Target, a GGDEF domain-containing protein: MLGSLEAEWSRFQRYYRSVSVLMLDIDHFKSLNDRYGHAVGDEAIKAVAAACLDGKRKSDVVGRFGGEEFAILLPETSLSRARIVAERIRKRVMSAQIAADQIQFGVTVSIGIAEASVSMSGIDALMSAADHALYQAKAEGRNRCIAWTPPPPMNKAAE

Starting design, a 64-residue minibinder: MKKLSPRVERVIENLAESFAQNVKELAKDLDLSDEELIEEFFLSIRIQLEMYKWFIRKVEREEQ

Backbone model:
Amino acid sequence: MLGSLEAEWSRFQRYYRSVSVLMLDIDHFKSLNDRYGHAVGDEAIKAVAAACLDGKRKSDVVGRFGGEEFAILLPETSLSRARIVAERIRKRVMSAQIAADQIQFGVTVSIGIAEASVSMSGIDALMSAADHALYQAKAEGRNRCIAWTPPPPMNKAAE
Amino acid sequence: MKKLSPRVERVIENLAESFAQNVKELAKDLDLSDEELIEEFFLSIRIQLEMYKWFIRKVEREEQ
Repeated sequence: MLGSLEAEWSRFQRYYRSVSVLMLDIDHFKSLNDRYGHAVGDEAIKAVAAACLDGKRKSDVVGRFGGEEFAILLPETSLSRARIVAERIRKRVMSAQIAADQIQFGVTVSIGIAEASVSMSGIDALMSAADHALYQAKAEGRNRCIAWTPPPPMNKAAE
Repeated sequence: MKKLSPRVERVIENLAESFAQNVKELAKDLDLSDEELIEEFFLSIRIQLEMYKWFIRKVEREEQ
């Protein structure tokens, strides 16, 4: 079983020269729901989903995985191209004016980005890297895209 | 026998909806006479299932 998982990941990497993942979260979603009700939250989700689907290729995997969490798998997509896609989505969400229950509002998203590397043992490592970058995007002030990069080598300790 | 938490059940419902939509999109260009397209189709499905597993584990960890 374990060998089967590694074999499938290796096979995936052979078919796609590069693969990237975006992890997205709607900024301040709980506050939005708590203050204005679920109808407002539902409209925010719809707006983010529409932004994720705009320009989607047939090979891309777009999914809502939590109440306000989305993930996008981008086959044949380098980190630099994934950054462009993420910024496009972020800007579309930021510029959207959403109406629900007689109020008009805006939302933003935070996005973590990771590209698969040969050192990753499987899709779970890729997902975890993107999730870590998403956490950093939220910690740094939200409404931004952060790309995960491996830590720099520690071989030159003092400097 | 453990019951799934309401949050995990909601995640599974969202994943089922996402899976159905993604598979429908992939299938639009599927040509059963082209082995490379068949391989790409099933490879995508297997990877999606692994992503779903990752999300379920994430939600479970957050509840502990």

The site on the target was a hydrophobic surface formed by strand residues Met23, Val61, Ala71 and Leu73, loop residue Phe65, and helix residues Phe12, Ile123 and Met127. Charged residues, including Glu8, Lys58, Glu69 and Asp131, bordered it. The binder laid two helices across this site. All structures and binding outcomes here were predicted by computation, and none was measured. Each variant was built on and compared with the best design so far, the incumbent.

Arg10Glu, Glu50Lys and Trp54Phe left predicted binding about the same. On helix 2, Lys50 kept the contact with target Ile123 and added a salt bridge to target Glu8. Phe54 retained most of the tryptophan's packing but lost target Asp131 and the hydrogen bond to target Ser128. Gain and loss may have cancelled, and the starting design remained the incumbent.

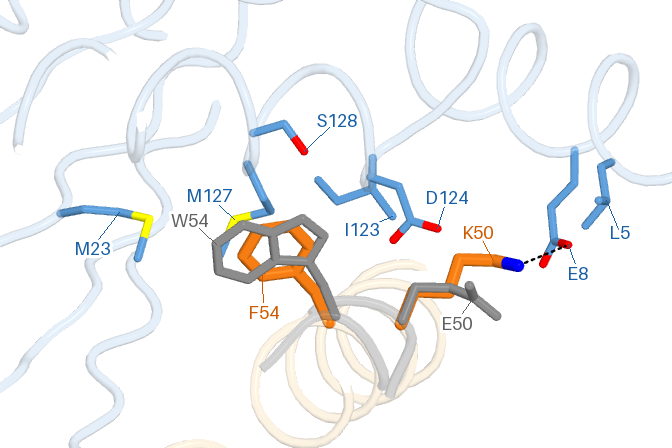
Trp54Phe and Glu50Lys, with old side chains in gray, new ones in orange, and target residues including Glu8, Ile123 and Ser128 in blue. Here and below, any dashes link polar atoms that lie close in one sampled model; some don't hold up in repeat predictions, and the text doesn't count them.

With Arg10Asn, Ser18Tyr and Ile47Val, predicted binding was much weaker, and the binder could not be placed reliably. Ser18 had hydrogen-bonded to the backbone of target Arg64, and Ile47 had rested on target Phe12. Tyrosine may have crowded the first contact, or valine fallen short of the second.

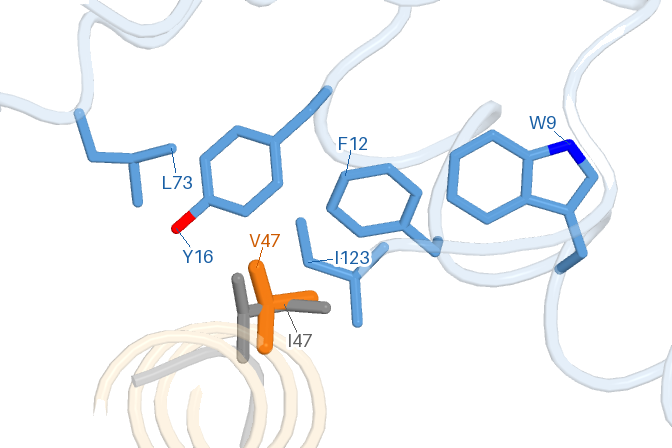
Ile47Val near target Trp9, Phe12 and Tyr16.

Ser18Glu, Glu25Asp, Ile47Leu and Met51Phe made predicted binding far weaker. On helix 2, Leu47 added target Tyr16, and Phe51 spread onto target Val61, Ala71 and Ile72. On helix 1, however, positions 18 and 22 lost their hydrogen bonds to the target backbone. Broader packing by one helix apparently did not compensate for loosening the other.

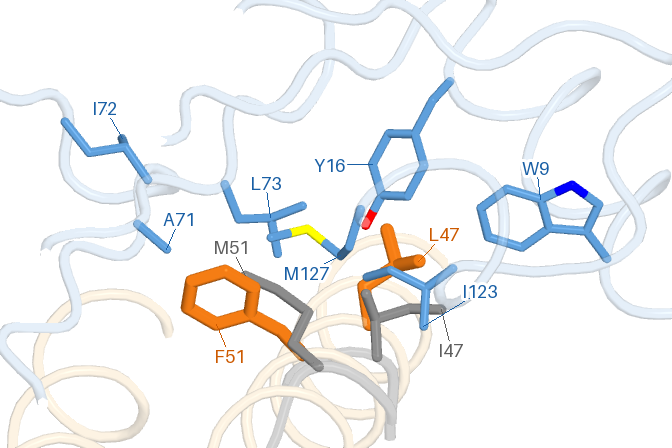
Met51Phe and Ile47Leu among target Tyr16, Ala71, Ile72 and Leu73.

Predicted binding was much weaker after Val11Phe, Phe55Gly and Lys58His. No dependable complex emerged. Glycine removed a side chain that had covered target Met23, Phe65, Ala71 and Met127, and it tends to destabilize helices. Histidine, mostly neutral, was also unlikely to maintain the lysine's salt bridges to target Glu69 and Asp131.

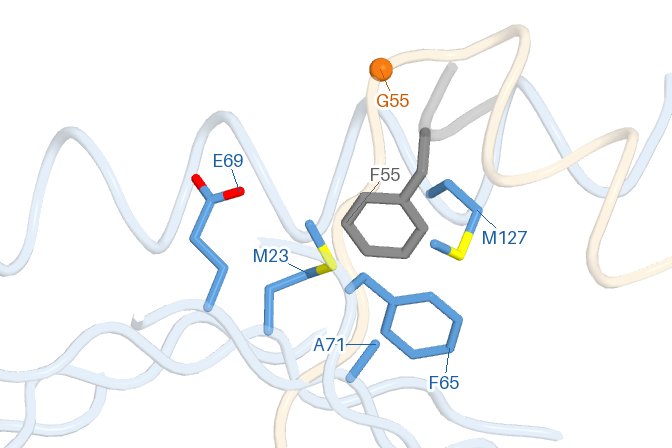
Phe55Gly laid onto the incumbent's pose, beside target Met23, Phe65, Ala71 and Met127.

The variant with Glu25Arg, Glu39Asp and Gln48Trp had weaker predicted binding. Arg25 brought a positive charge near target Lys56, a plausible source of repulsion, while Trp48 simply met target Val61 as glutamine had. Binder Asn14 and Tyr52 gained hydrogen bonds to the target backbone, but Ser18 lost its own.

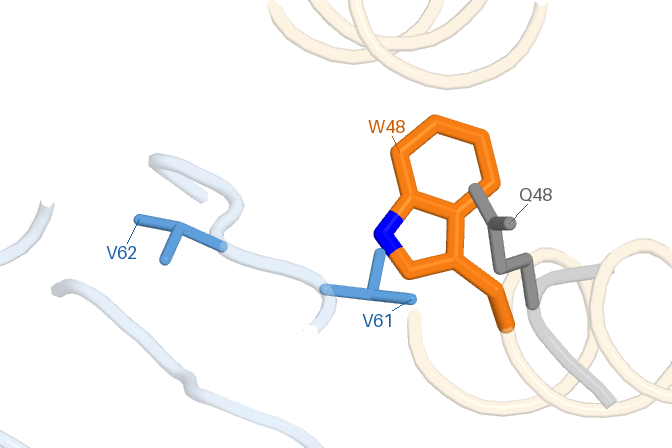
Gln48Trp next to target Val61 and Val62.

Leu26Ser, Glu40Leu, Leu43Ile and Glu50Tyr gave far weaker predicted binding, with no trustworthy docking. Leu43 had lain against target Phe12 and Tyr15, and Glu50 against target Ile123, while the other two only grazed the surface. Altered packing along the target's helices was one possibility, but no single mutation could be blamed.

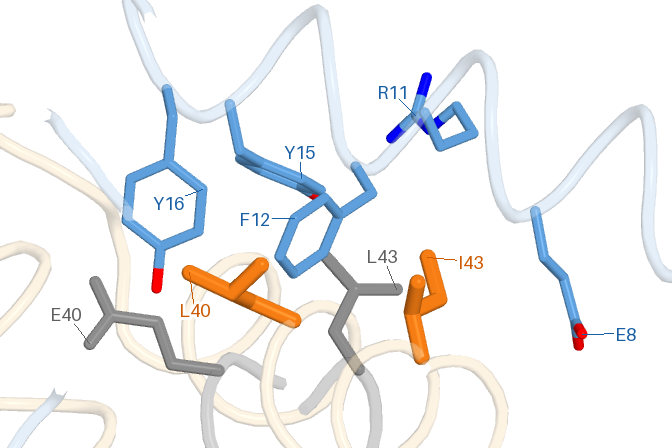
Leu43Ile and Glu40Leu facing target Phe12, Tyr15 and Tyr16.

Combining Arg46Glu, Trp54Lys and Lys58Arg made predicted binding much weaker and left the binder's position uncertain. Arg46 had paired with target Glu8, which a glutamate would be expected to repel. Lys54 put a charge where a large ring had covered target Met23 and Met127, probably a poor match for those nonpolar side chains.

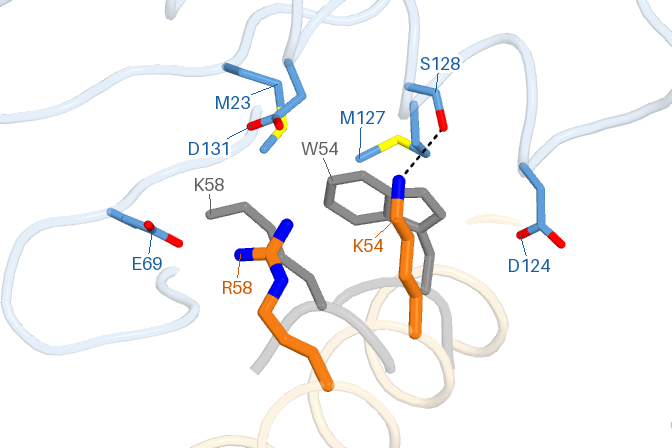
Trp54Lys and Lys58Arg with target Met23, Glu69, Met127 and Asp131.

For Arg10His, Asn22His and Tyr52Glu, predicted binding was far weaker. No reliable structure showed the new contacts. Asn22 had hydrogen-bonded to the backbone of target Val62, a fit that histidine might not reproduce, and Glu52 introduced a charge where tyrosine had leaned on target Phe65.

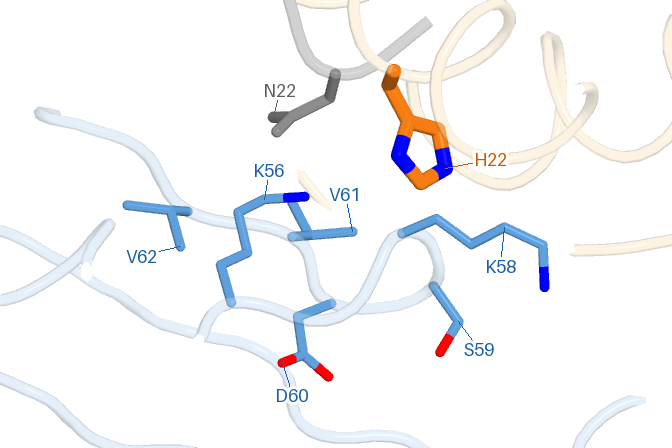
Asn22His overlaid on the incumbent's pose, near target Asp60, Val61 and Val62.

Asn14Gln, Leu15Tyr and Asn22Phe, all on helix 1, led to weaker predicted binding. The asparagines' hydrogen bonds to the backbone of target Gly66 and Val62 disappeared, as did that of binder Ser18, and Tyr15 lost the leucine's contact with target Phe65. Larger side chains made less contact, suggesting that this face needed compact residues to sit close.

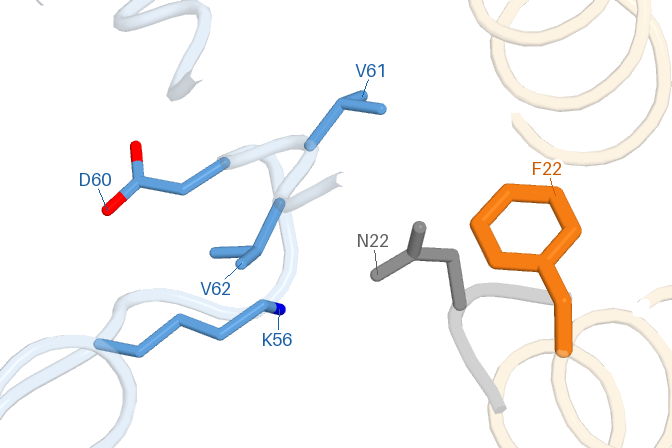
Asn22Phe beside target Val61 and Val62.

Ser44Trp alone made predicted binding much weaker. Serine had only brushed target Val61, and with tryptophan the complex could not be modelled with confidence. The contacts did not reveal why.

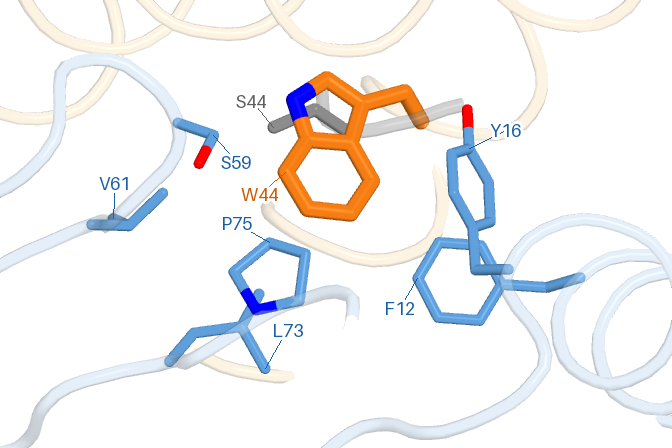
Ser44Trp amid target Phe12, Tyr16, Ser59 and Val61.

Predicted binding was essentially unchanged by Phe55Val. Valine kept target Phe65 but gave up target Met23, Ala71 and Met127, so the full reach of the ring seemed dispensable. The mutation was not carried forward.

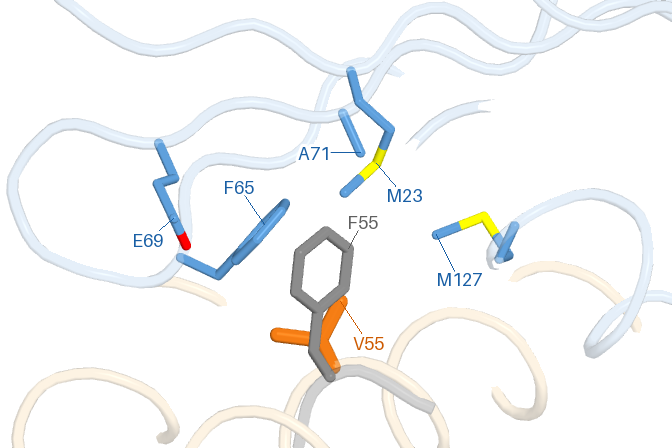
Phe55Val with target Met23, Phe65, Ala71 and Met127.

Asn14Gly, Asn22Trp and Glu39Pro produced far weaker predicted binding and no credible placement. Both asparagines that had hydrogen-bonded to the target backbone were gone. Glycine and proline may also have destabilized the binder's helices.

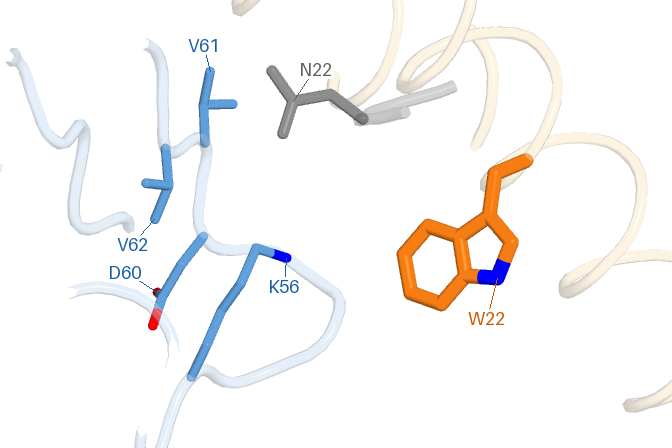
Asn22Trp superimposed on the incumbent's pose, by target Lys56, Val61 and Val62.

With Lys28Glu, Asp29Glu, Ser44Trp and Phe55Leu, predicted binding was stronger, and this variant became the incumbent. Trp44 now lay on target Val61 and hydrogen-bonded to the backbone of target Ser59, using both the indole's flat face and its NH. Leu55 kept the phenylalanine's partners. Glu28 made no steady contact, and Glu29 still touched target Lys58 but without the salt bridge. Elsewhere, binder Glu25 paired with target Lys56, and binder Arg7 replaced binder Lys58 as the partner of target Glu69. Since Ser44Trp had fared badly alone, its effect appeared to depend on the accompanying mutations.

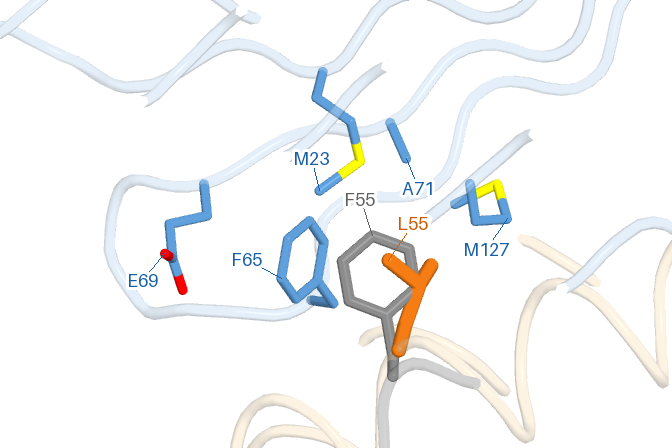
Phe55Leu against target Met23, Phe65, Ala71 and Met127.

Leu26Arg gave stronger predicted binding and was carried forward. Leucine had touched target Lys58 from helix 1, whereas arginine lay along target Ser59 and hydrogen-bonded to target Tyr16. A long side chain with a polar tip probably suited this polar edge better. Binder Trp44 also gained target Phe12, although binder Met51 lost target Ile123.

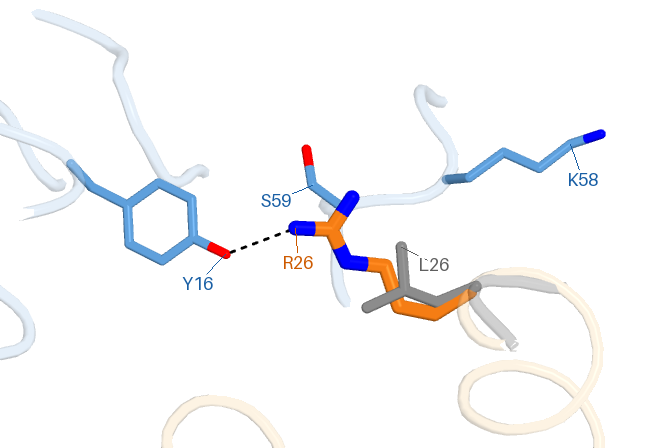
Leu26Arg with target Tyr16, Lys58 and Ser59.

After Val23Ser, predicted binding was much weaker. Neither side chain contacted the target steadily, yet the binder shifted, and its Asn14, Leu15 and Asn22 lost their packing on target Arg64, Phe65 and Val61. The effect was presumably indirect, perhaps through the packing between the binder's own helices.

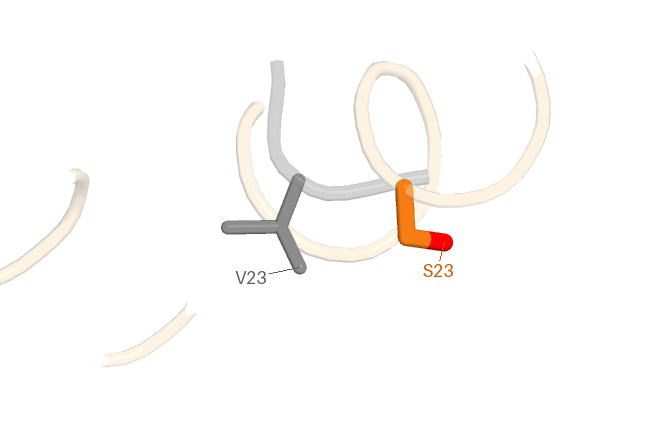
Val23Ser, with the old binder laid onto the new pose and no target residue close enough to draw.

Arg26Glu, Glu40Asp and Gln48Gly left predicted binding far weaker. Glu26 exchanged the hydrogen bond to target Tyr16 for one to the backbone of target Ser59, Asp40 preserved the salt bridge to target Arg11, and Gly48 gave up target Val61. Binder Leu15 also came off target Phe65. New salt bridges from binder Glu28 and Glu29 to target Lys58 apparently could not offset these losses.

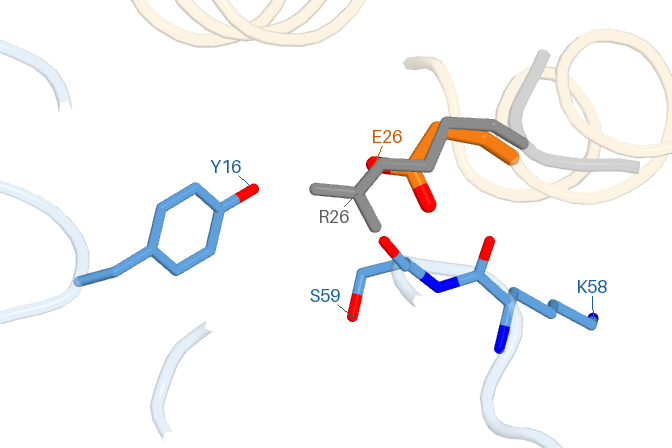
Arg26Glu near target Tyr16, Lys58 and Ser59.

Predicted binding was much weaker with Glu40His. Histidine stayed against target Tyr15 and hydrogen-bonded to target Tyr16, but the salt bridge to target Arg11 was lost. The binder moved, breaking the packing of its Asn14, Leu15 and Asn22. The acid may have helped hold the binder in register.

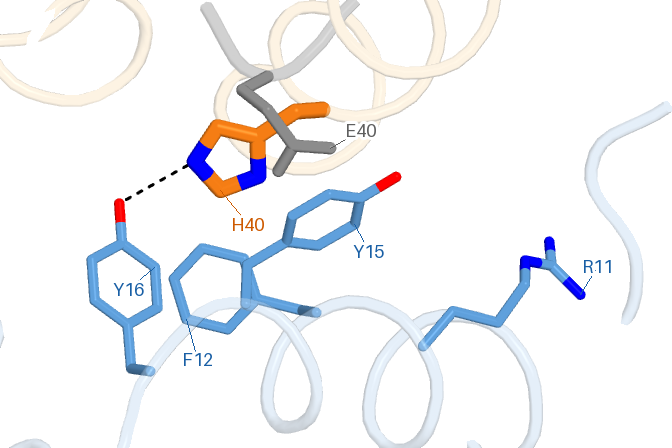
Glu40His alongside target Arg11, Tyr15 and Tyr16.

Glu50Thr resulted in weaker predicted binding. It removed a negative charge near target Asp124, which might have been expected to help, and traded contact with target Leu5 for target Ile123. However, binder Trp44 lost target Phe12, and binder Met51 lost target Ala71 and Ile72. That looser hydrophobic packing may have outweighed any relief of repulsion.

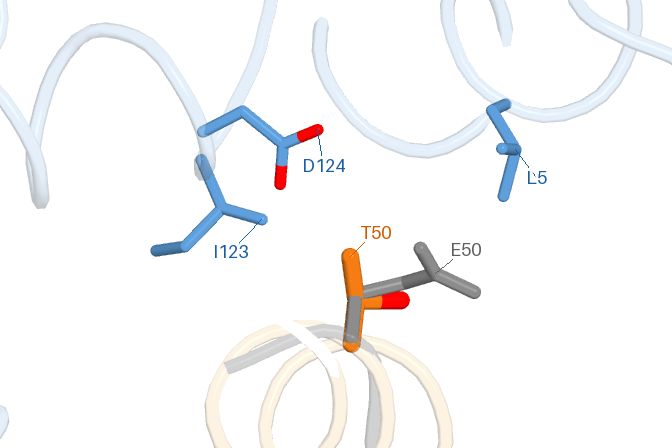
Glu50Thr with target Leu5, Ile123 and Asp124.

Val11Ala, Val23Ser and Tyr52Phe together made predicted binding stronger, and all three were kept. Ala11 still touched target Phe65. Phe52, lacking the hydroxyl, held target Val61 and added target Gly63, perhaps by lying closer to the strand. Binder Met51 regained target Ile123, and binder Lys58 its salt bridge to target Glu69. Ser23 remained off the interface, and the contacts did not explain why a mutation so costly alone was tolerated here.

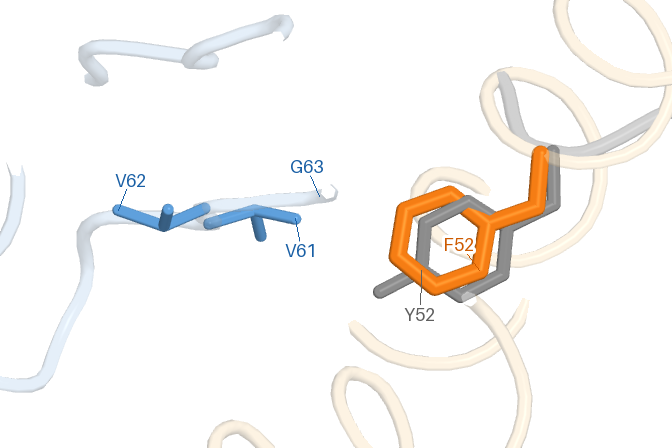
Tyr52Phe over target Val61, Val62 and Gly63.

That variant was the best overall, with much stronger predicted binding than the start and a confidently modelled interface. It carried Val11Ala, Val23Ser, Leu26Arg, Lys28Glu, Asp29Glu, Ser44Trp, Tyr52Phe and Phe55Leu.

Final design: MKKLSPRVERAIENLAESFAQNSKERAEELDLSDEELIEEFFLWIRIQLEMFKWLIRKVEREEQ

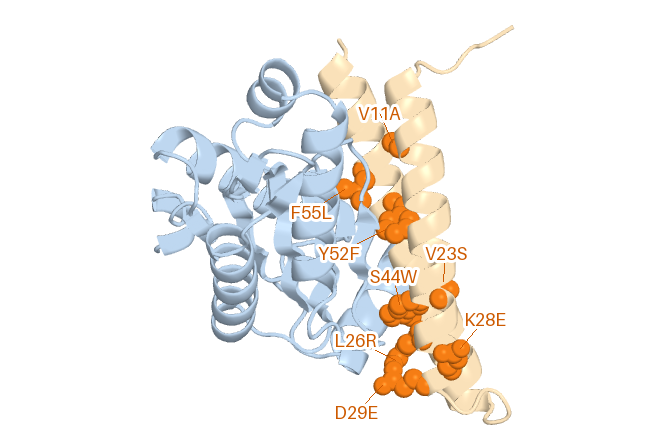
The whole final complex, with the target in pale blue, the binder in pale orange, and side chains that differ from the start as orange spheres.

The predictions favored a binder whose helix 2 covered the hydrophobic centre: Ile47 on target Trp9 and Phe12, flexible Met51 across target Leu73, Ile123 and Met127, Phe52 on target Val61 and Gly63, and an aromatic ring at 54 over target Met23. Position 55 accepted hydrophobic side chains of several sizes. On helix 1, they favored compact polar residues at 14, 18 and 22 along target Val61 to Gly66, with Leu15 against target Phe65. At the rim, Arg26 reaching target Tyr16 and the glutamates at 40 and 50 were each supported by single mutations, while binder Glu25, Arg46 and Lys58 complemented nearby target charges.

Weaker predicted binding accompanied bulky residues at binder positions 18 and 22, glycine in the contacting helices, new charges at 52 or 54, and charge reversals facing target Glu8 or Lys56, though all of these came in combinations. Trp44 and Ser23 were favored only alongside other mutations, so the predictions did not support introducing either alone.